# Designing a minibinder against an HTH bat-type domain protein

A tyrosine sits on the target's beta strands, with leucines, a valine and several charged side chains for company. This surface belongs to an HTH bat-type domain-containing protein from Sulfolobaceae, and the binder facing it is a helical miniprotein of 94 residues. Every structure and binding effect described here is computed rather than measured.

Target sequence: MEKLSLISADLVHPDCWTERTEKYLVNVKLLSQQFSDDKFFVSKVLILGKDSRNLIDELKNFKGVKINKLYCLDEDSFVMDFIYPRYNSVSSLFYDTNSIVISHRIVDGIEKWKIIASSSMVSHILEKLENTTNLIDFKEINLKKLERLLDKLTDRNLSFLKIAHKQGLFDYPKRKTLLSLSKELGIKPNTLLYHIRKSESSLLEILIDEYYSLL

Starting binder: MTRFEFDDILVLILEIIDGYDAGDKAAFDQAEQELYDALRDYKDEYGADDFYDEFTRMFGQAIGLANAGEADAHRKKALEMFSLALKKFREDNS

Folding the sequences together gives this model.
């Protein structure tokens, strides 16, 4: 089985369009990318904030940015569909290493990346980022390490939590009550509640202490 | 709504708009089918909540407007779908 790692990287990419967000009160979120050309790639980004129009006006004249289409959602919210060169791009590094981009956000000229990569590629990715960007922060969590943290849950506890979730016990509004679910499972409500509360406590510990900063 | 599911929905709405604007029936039909599949996956995971009900209603309206040749109304409805999805994303991820 290929070992995978979660990577969180915060960086400034010199001479990239993302640096220009430093001047503006905007938040930029990557929606999608397409790599069908060896020289260029296509991106769609969501641009939000009071200075969104000002950022877009500057990017119209930014070297390498070619805007295909601009969707105006309102005066402070846009989607920009554009073409950008692959050369020295962070996006291409992740594509070329067969990495999966979970999220890419840009605020104040800082690119915030969360990706899933092969554990064997992590050192290569780090070296490339150090050589081509001003790397502010880099974190790696091996997915096998996360699986071991989840082993604290018993199979019975995990089973009840999965059933409760699928049956809508945690929905708003709820699709099931504790009493009705316990009756369907043939166990006492207090027994079901105990397993659910133990599972919640274990999951909250895992999410807060080990995983929260990467989601 | 998860980050992956949400990003897919937003992109699919844009692909519906683009396919319709370009007169590309194959692209439009594929984006429509993929959005339908994404909504089915949403319902299987989360049930038919208020977001699902309203978004599904808007989706049907947008497709009906496209089939009727009502270009401006179709685009307006599709952008309303985008705004609804964005609102849900912000609420779930704030």
């Amino acid at each position: 089985m290929e070992k995978l790692s979660l990577i969180s990287a915060d960086l400034v990419h010199p001479d990239c369009w993302t640096e220009r967000t430093e001047k503006y009160l905007v938040n930029v979120k990557l929606l999608s990318q397409q790599f069908s050309d060896d020289k260029f790639f296509v991106s769609k980004v969501l641009i939000l904030g009071k200075d969104s129009r000002n950022l877009i006006d500057e990017l119209k004249n930014f070297k390498g940015v070619k805007i295909n289409k601009l969707y105006c959602l309102d005066e402070d919210s846009f989607v920009m569909d554009f073409i950008y060169p692959r050369y020295n791009s962070v996006s291409s590094l992740f594509y070329d290493t067969n990495s999966i981009v979970i999220s890419h956000r840009i605020v104040d000229g800082i690119e915030k990346w969360k990706i899933i990569a092969s554990s064997s590629m992590v050192s290569h990715i780090l070296e490339k980022l150090e050589n081509t960007t001003n790397l502010i922060d880099f974190k790696e969590i091996n997915l096998k390490k996360l699986e071991r943290l989840l082993d604290k849950l018993t199979d019975r506890n995990l089973s009840f939590l999965k059933i409760a979730h699928k049956q809508g016990l945690f929905d708003y509004p709820k699709r099931k009550t504790l009493l009705s679910l316990s009756k369907e499972l043939g166990i006492k409500p207090n027994t079901l509640l105990y397993h659910i509360r133990k599972s919640e406590s274990s999951l909250l510990e895992i999410l807060i202490d080990e995983y929260y900063s990467l989601l | 709504m998860t980050r992956f599911e949400f990003d897919d929905i937003l992109v699919l709405i844009l692909e519906i708009i683009d396919g319709y604007d370009a007169g590309d029936k194959a692209a439009f039909d594929q984006a429509e089918q993929e959005l339908y599949d994404a909504l089915r996956d949403y319902k299987d995971e989360y049930g038919a909540d208020d977001f699902y009900d309203e978004f599904t209603r808007m989706f049907g309206q947008a497709i009906g407007l496209a089939n009727a040749g009502e270009a401006d109304a179709h685009r307006k409805k599709a952008l309303e779908m985008f705004s609804l999805a964005l609102k849900k994303f912000r609420e779930d991820n704030s």

In the starting model, binder helices 1 and 4 lie against the strands, and the binder's Leu14 and Asp18 touch that tyrosine, Tyr71. Each step makes one change to the template, meaning the best design so far.

Step 1. R3E reverses the charge of Arg3 in binder helix 1, which sits close to the target's likewise positive Arg105. The change is computed to be favorable and enters the template. The binder shifts, and Glu3 forms salt bridges with target Lys29 and Arg105, so a repulsion appears to have become an attraction.

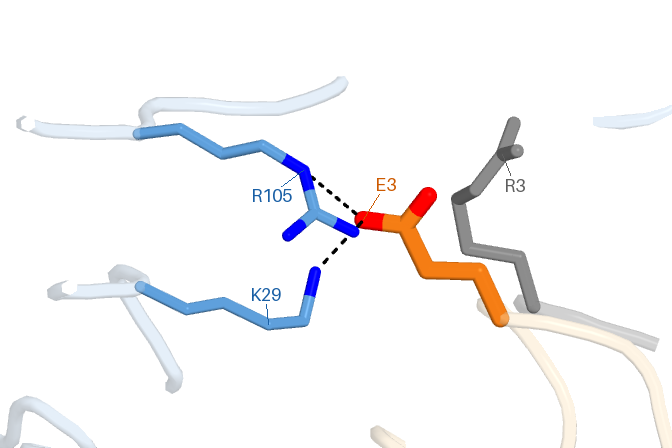
R3E beside target Lys29 and Arg105, with the old side chain in gray, the new one in orange and target residues in blue. The close-ups each come from a single predicted structure, whose polar contacts are dashed; the description keeps to bonds found in a majority of the models.

Step 2. R75D puts a short acid in helix 4 in place of Arg75, which starts out near target Lys69 but has no stable contact in the current template. The variant underperforms badly in silico. No reliable complex is predicted, which suggests that a negative charge alone is not enough here.

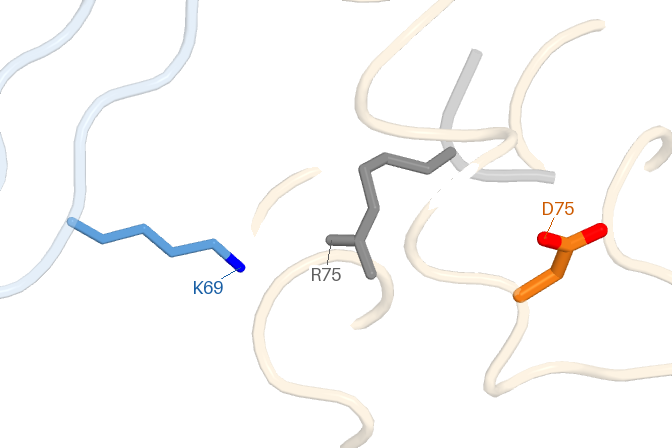
R75D with target Lys69.

Step 3. L14E brings an acid into helix 1, where Leu14 rests against target Lys44, Tyr71 and Val79. This is computed to be strongly unfavorable. The binder's placement becomes uncertain, plausibly because a carboxylate is costly to bury among largely nonpolar atoms, even with a lysine nearby.

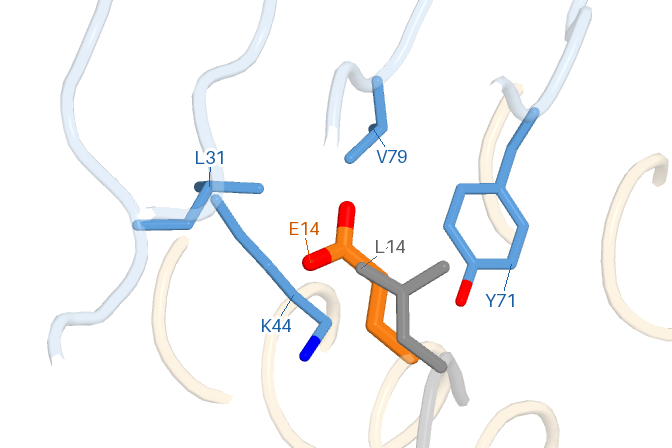
L14E among target Leu31, Lys44, Tyr71 and Val79.

Step 4. R75Q exchanges the binder's Arg75, still without a regular partner, for neutral glutamine. In silico, it underperforms the template by a wide margin. There is no dependable binding mode to inspect, but simply removing the positive charge does not seem to help.

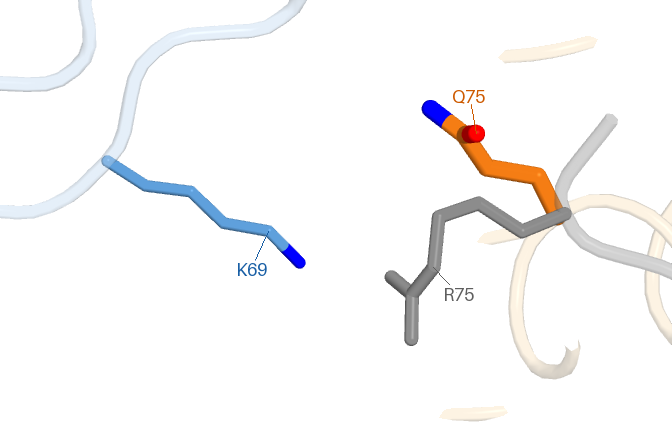
R75Q with target Lys69.

Step 5. E3V replaces Glu3, the binder's link to target Lys29 and Arg105, with a small hydrophobic residue. The change is computed to be unfavorable. Val3 only grazes the pair. Binder Phe4, Leu86 and Arg90 pick up contacts elsewhere, but these apparently cannot make up for the lost salt bridges.

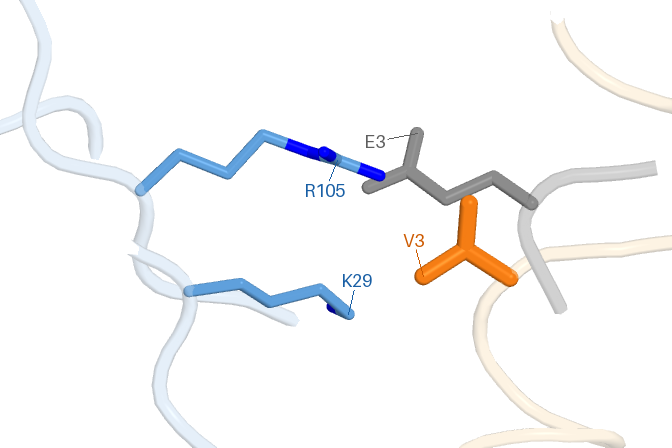
E3V with target Lys29 and Arg105.

Step 6. E3L trades the same salt-bridging glutamate for a larger hydrophobic residue. This variant underperforms severely in silico, and the model cannot place it with confidence. Leucine suits a helix well, so the likelier problem is that it offers nothing to the target's positive charges.

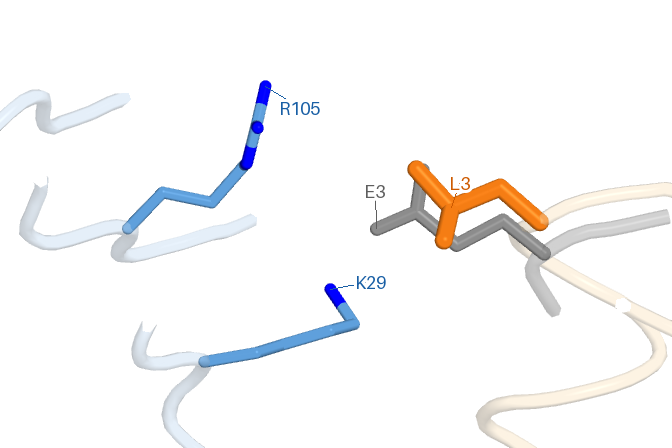
E3L with target Lys29 and Arg105.

Step 7. D7P puts proline into helix 1, where Asp7 forms a salt bridge with target Lys29. The result is computed to be highly unfavorable, with no trustworthy docked arrangement. Proline removes the charge and lacks the backbone hydrogen that a helix uses for bonding, and either loss could contribute.

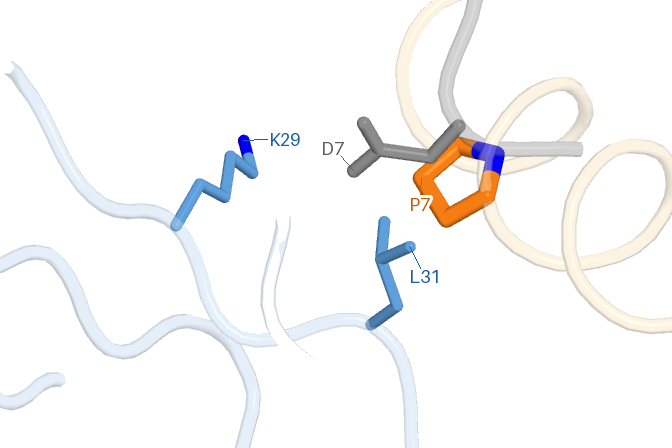
D7P with target Lys29 and Leu31.

Step 8. R75E substitutes glutamate for the binder's Arg75, which holds no lasting contact with the target. It outperforms the template by a wide margin in silico and is carried forward. Glu75 forms a salt bridge with target Lys69, while binder Asp18 lets go of Lys69 and Tyr71. The binder's Leu10, Phe82 and Arg90 gain contacts with target Leu46, Tyr71 and Asp74, respectively. Both charge and reach seem to matter, since aspartate offers only the first and glutamine only the second. The contacts do not explain why those two fare so much worse than arginine.

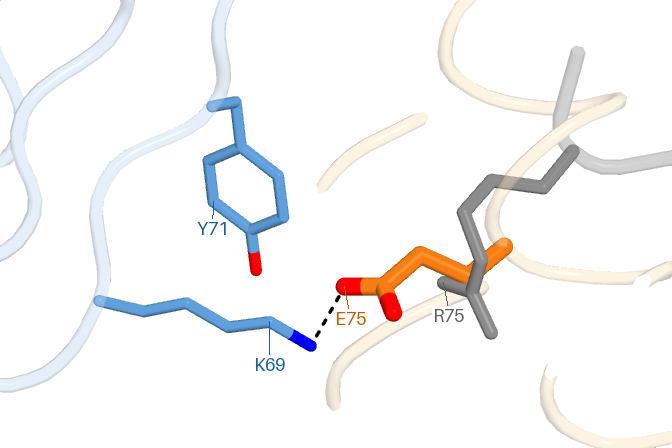
R75E with target Lys69 and Tyr71.

Step 9. E3N swaps the binder's Glu3, paired with target Lys29 and Arg105, for a shorter, neutral amide. The swap is computed to be strongly unfavorable. Asn3 hydrogen-bonds to both partners, and contacts elsewhere rearrange, with binder Leu10 leaving target Leu46. Neutral hydrogen bonds appear to be a poor substitute for charge pairing here.

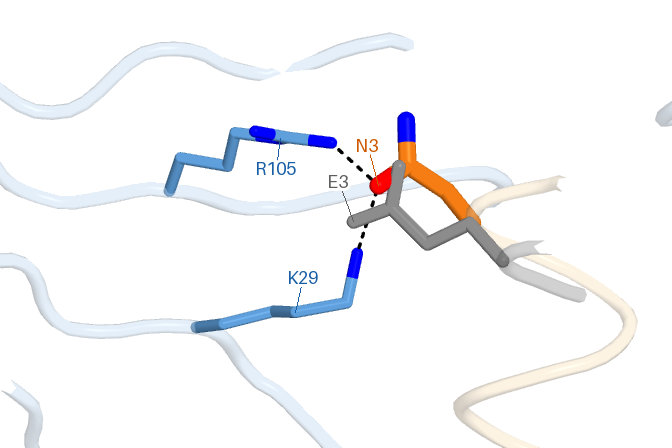
E3N with target Lys29 and Arg105.

Step 10. L14M puts flexible methionine where the binder's Leu14 meets target Lys44, Tyr71 and Val79. The variant underperforms heavily in silico. Met14 keeps Lys44 and Val79 but touches Leu31 instead of Tyr71, and binder Phe4 and Asp7 lose some packing. Leucine's branched shape may matter as well as its hydrophobicity.

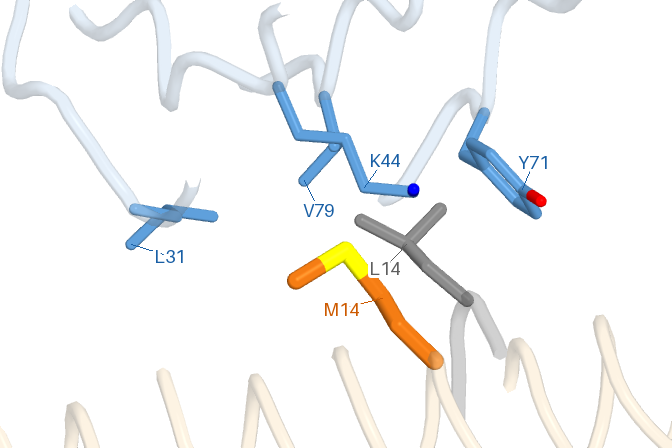
L14M among target Leu31, Lys44, Tyr71 and Val79.

Step 11. L14Y places an aromatic ring in that same spot against target Lys44, Tyr71 and Val79. It is computed to be very unfavorable. No convincing complex emerges, perhaps because the ring cannot fit a space that suits leucine.

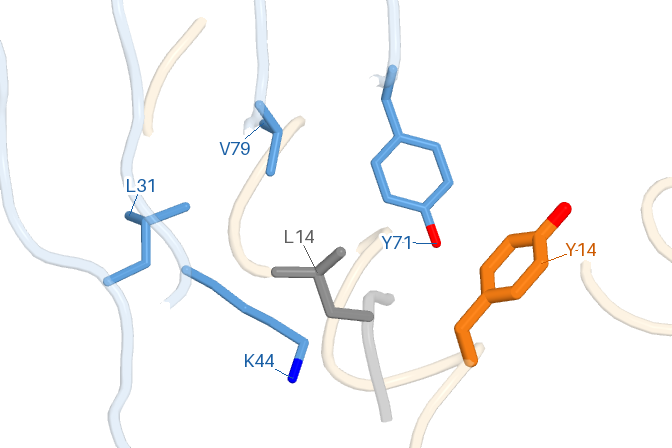
L14Y among target Leu31, Lys44, Tyr71 and Val79.

Step 12. L79V shortens Leu79, a helix 4 residue that leans on target Tyr71. In silico, the variant greatly outperforms the template and takes its place. Val79 still touches Tyr71, and binder Glu75 now packs against the tyrosine too. A smaller side chain may let the helix settle more snugly, though this modest difference in contacts does not fully explain so large a gain.

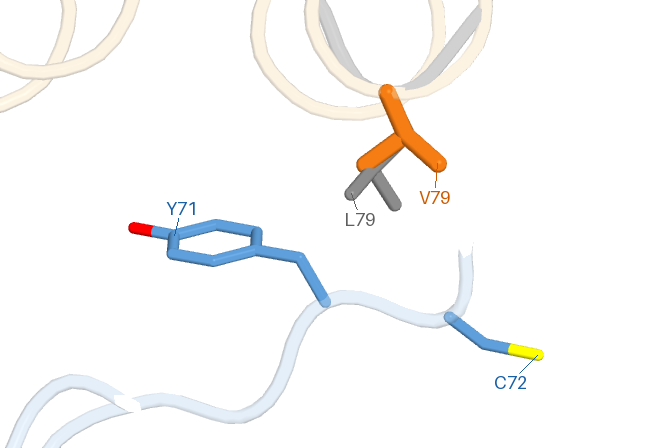
L79V with target Tyr71 and Cys72.

Step 13. D18Y replaces Asp18 of helix 1, which by now forms a salt bridge with target Lys44 while lying near the target's negative Asp81. The change is computed to be unfavorable. Tyr18 finds no consistent partner, and binder Asp21 loses its bridge to target Lys69. Those lost attractions probably outweigh any relief from repulsion.

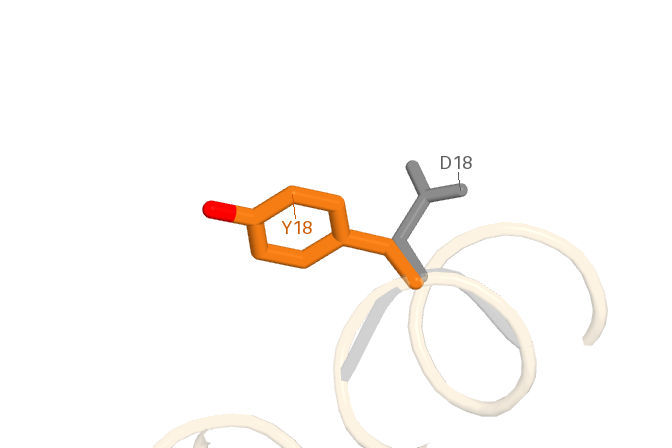
D18Y, with no target residue near enough to be drawn.

Step 14. S83Y enlarges Ser83 in helix 4, which hydrogen-bonds to the backbone of target Leu73. The variant underperforms drastically in silico, and its position on the target is unresolved. A serine reaching the target's backbone implies a close approach, likely leaving little room for a ring.

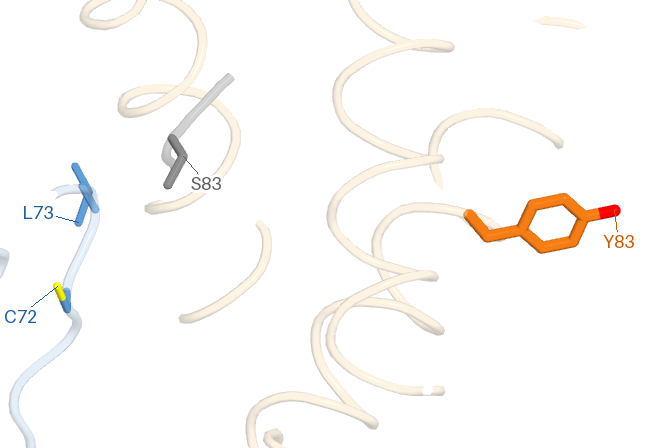
S83Y with target Cys72 and Leu73.

Step 15. D7Q makes a longer, neutral residue of the binder's Asp7, which both packs against target Lys29 and pairs with its charge. This is computed to be unfavorable. The binder moves, and Gln7 touches target Lys29 and Leu31 and hydrogen-bonds to the backbone of Leu30. That seems too little to repay the loss of the salt bridge and of binder Leu14's contact with target Tyr71.

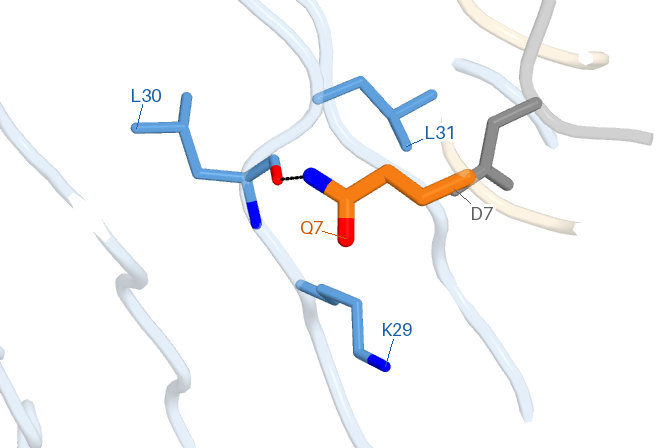
D7Q with target Lys29, Leu30 and Leu31.

Step 16. S83F exchanges the binder's Ser83, bonded to the backbone of target Leu73, for a nonpolar ring. In silico, it underperforms by a large margin. Phe83 lies against Leu73, but the binder shifts. Despite some new contacts, its Glu75 parts from target Lys69, Phe6 from Leu46 and Ile17 from Tyr71. As with tyrosine, added bulk and a lost hydrogen bond are the probable causes.

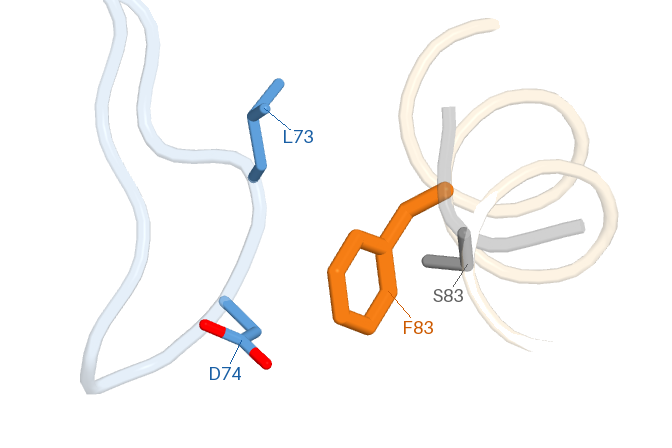
S83F with target Leu73 and Asp74.

The best design overall is the template from step 12, carrying R3E, R75E and L79V. It far outperforms the starting binder in silico, and its interface is predicted with confidence.

Final binder: MTEFEFDDILVLILEIIDGYDAGDKAAFDQAEQELYDALRDYKDEYGADDFYDEFTRMFGQAIGLANAGEADAHEKKAVEMFSLALKKFREDNS

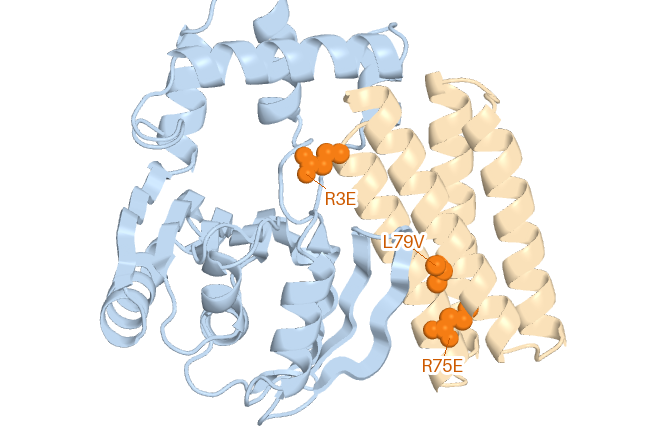
The final complex, with the target in pale blue, the binder in pale orange and the side chains from R3E, R75E and L79V as orange spheres.

Against this target, the predictions favor a closely fitted hydrophobic center. From binder helix 1, Phe6, Leu10, Val11, Leu14 and Ile17 cover target Leu31, Leu46, Tyr71 and Val79. From helix 4, the binder's own Val79, Phe82 and Leu86 cover target Tyr71, Leu73 and Leu48. Only positions 14 and 79 in this group are varied, with leucine preferred at the first and valine at the second. Beside them, position 83 does best as a small serine that can bond to the target's backbone.

Around that center, the predictions favor complementary charges with enough reach: Glu3 for target Lys29 and Arg105, Asp7 for Lys29, Asp18 for Lys44 and Glu75 for Lys69. Binder Asp21 and Arg90 add modelled salt bridges that no step changes directly. The choices computed to cost binding are neutral replacements for the tested acids, a short acid at 75, proline at 7, aromatic rings at 83, and a charged, more flexible or bulkier residue at 14.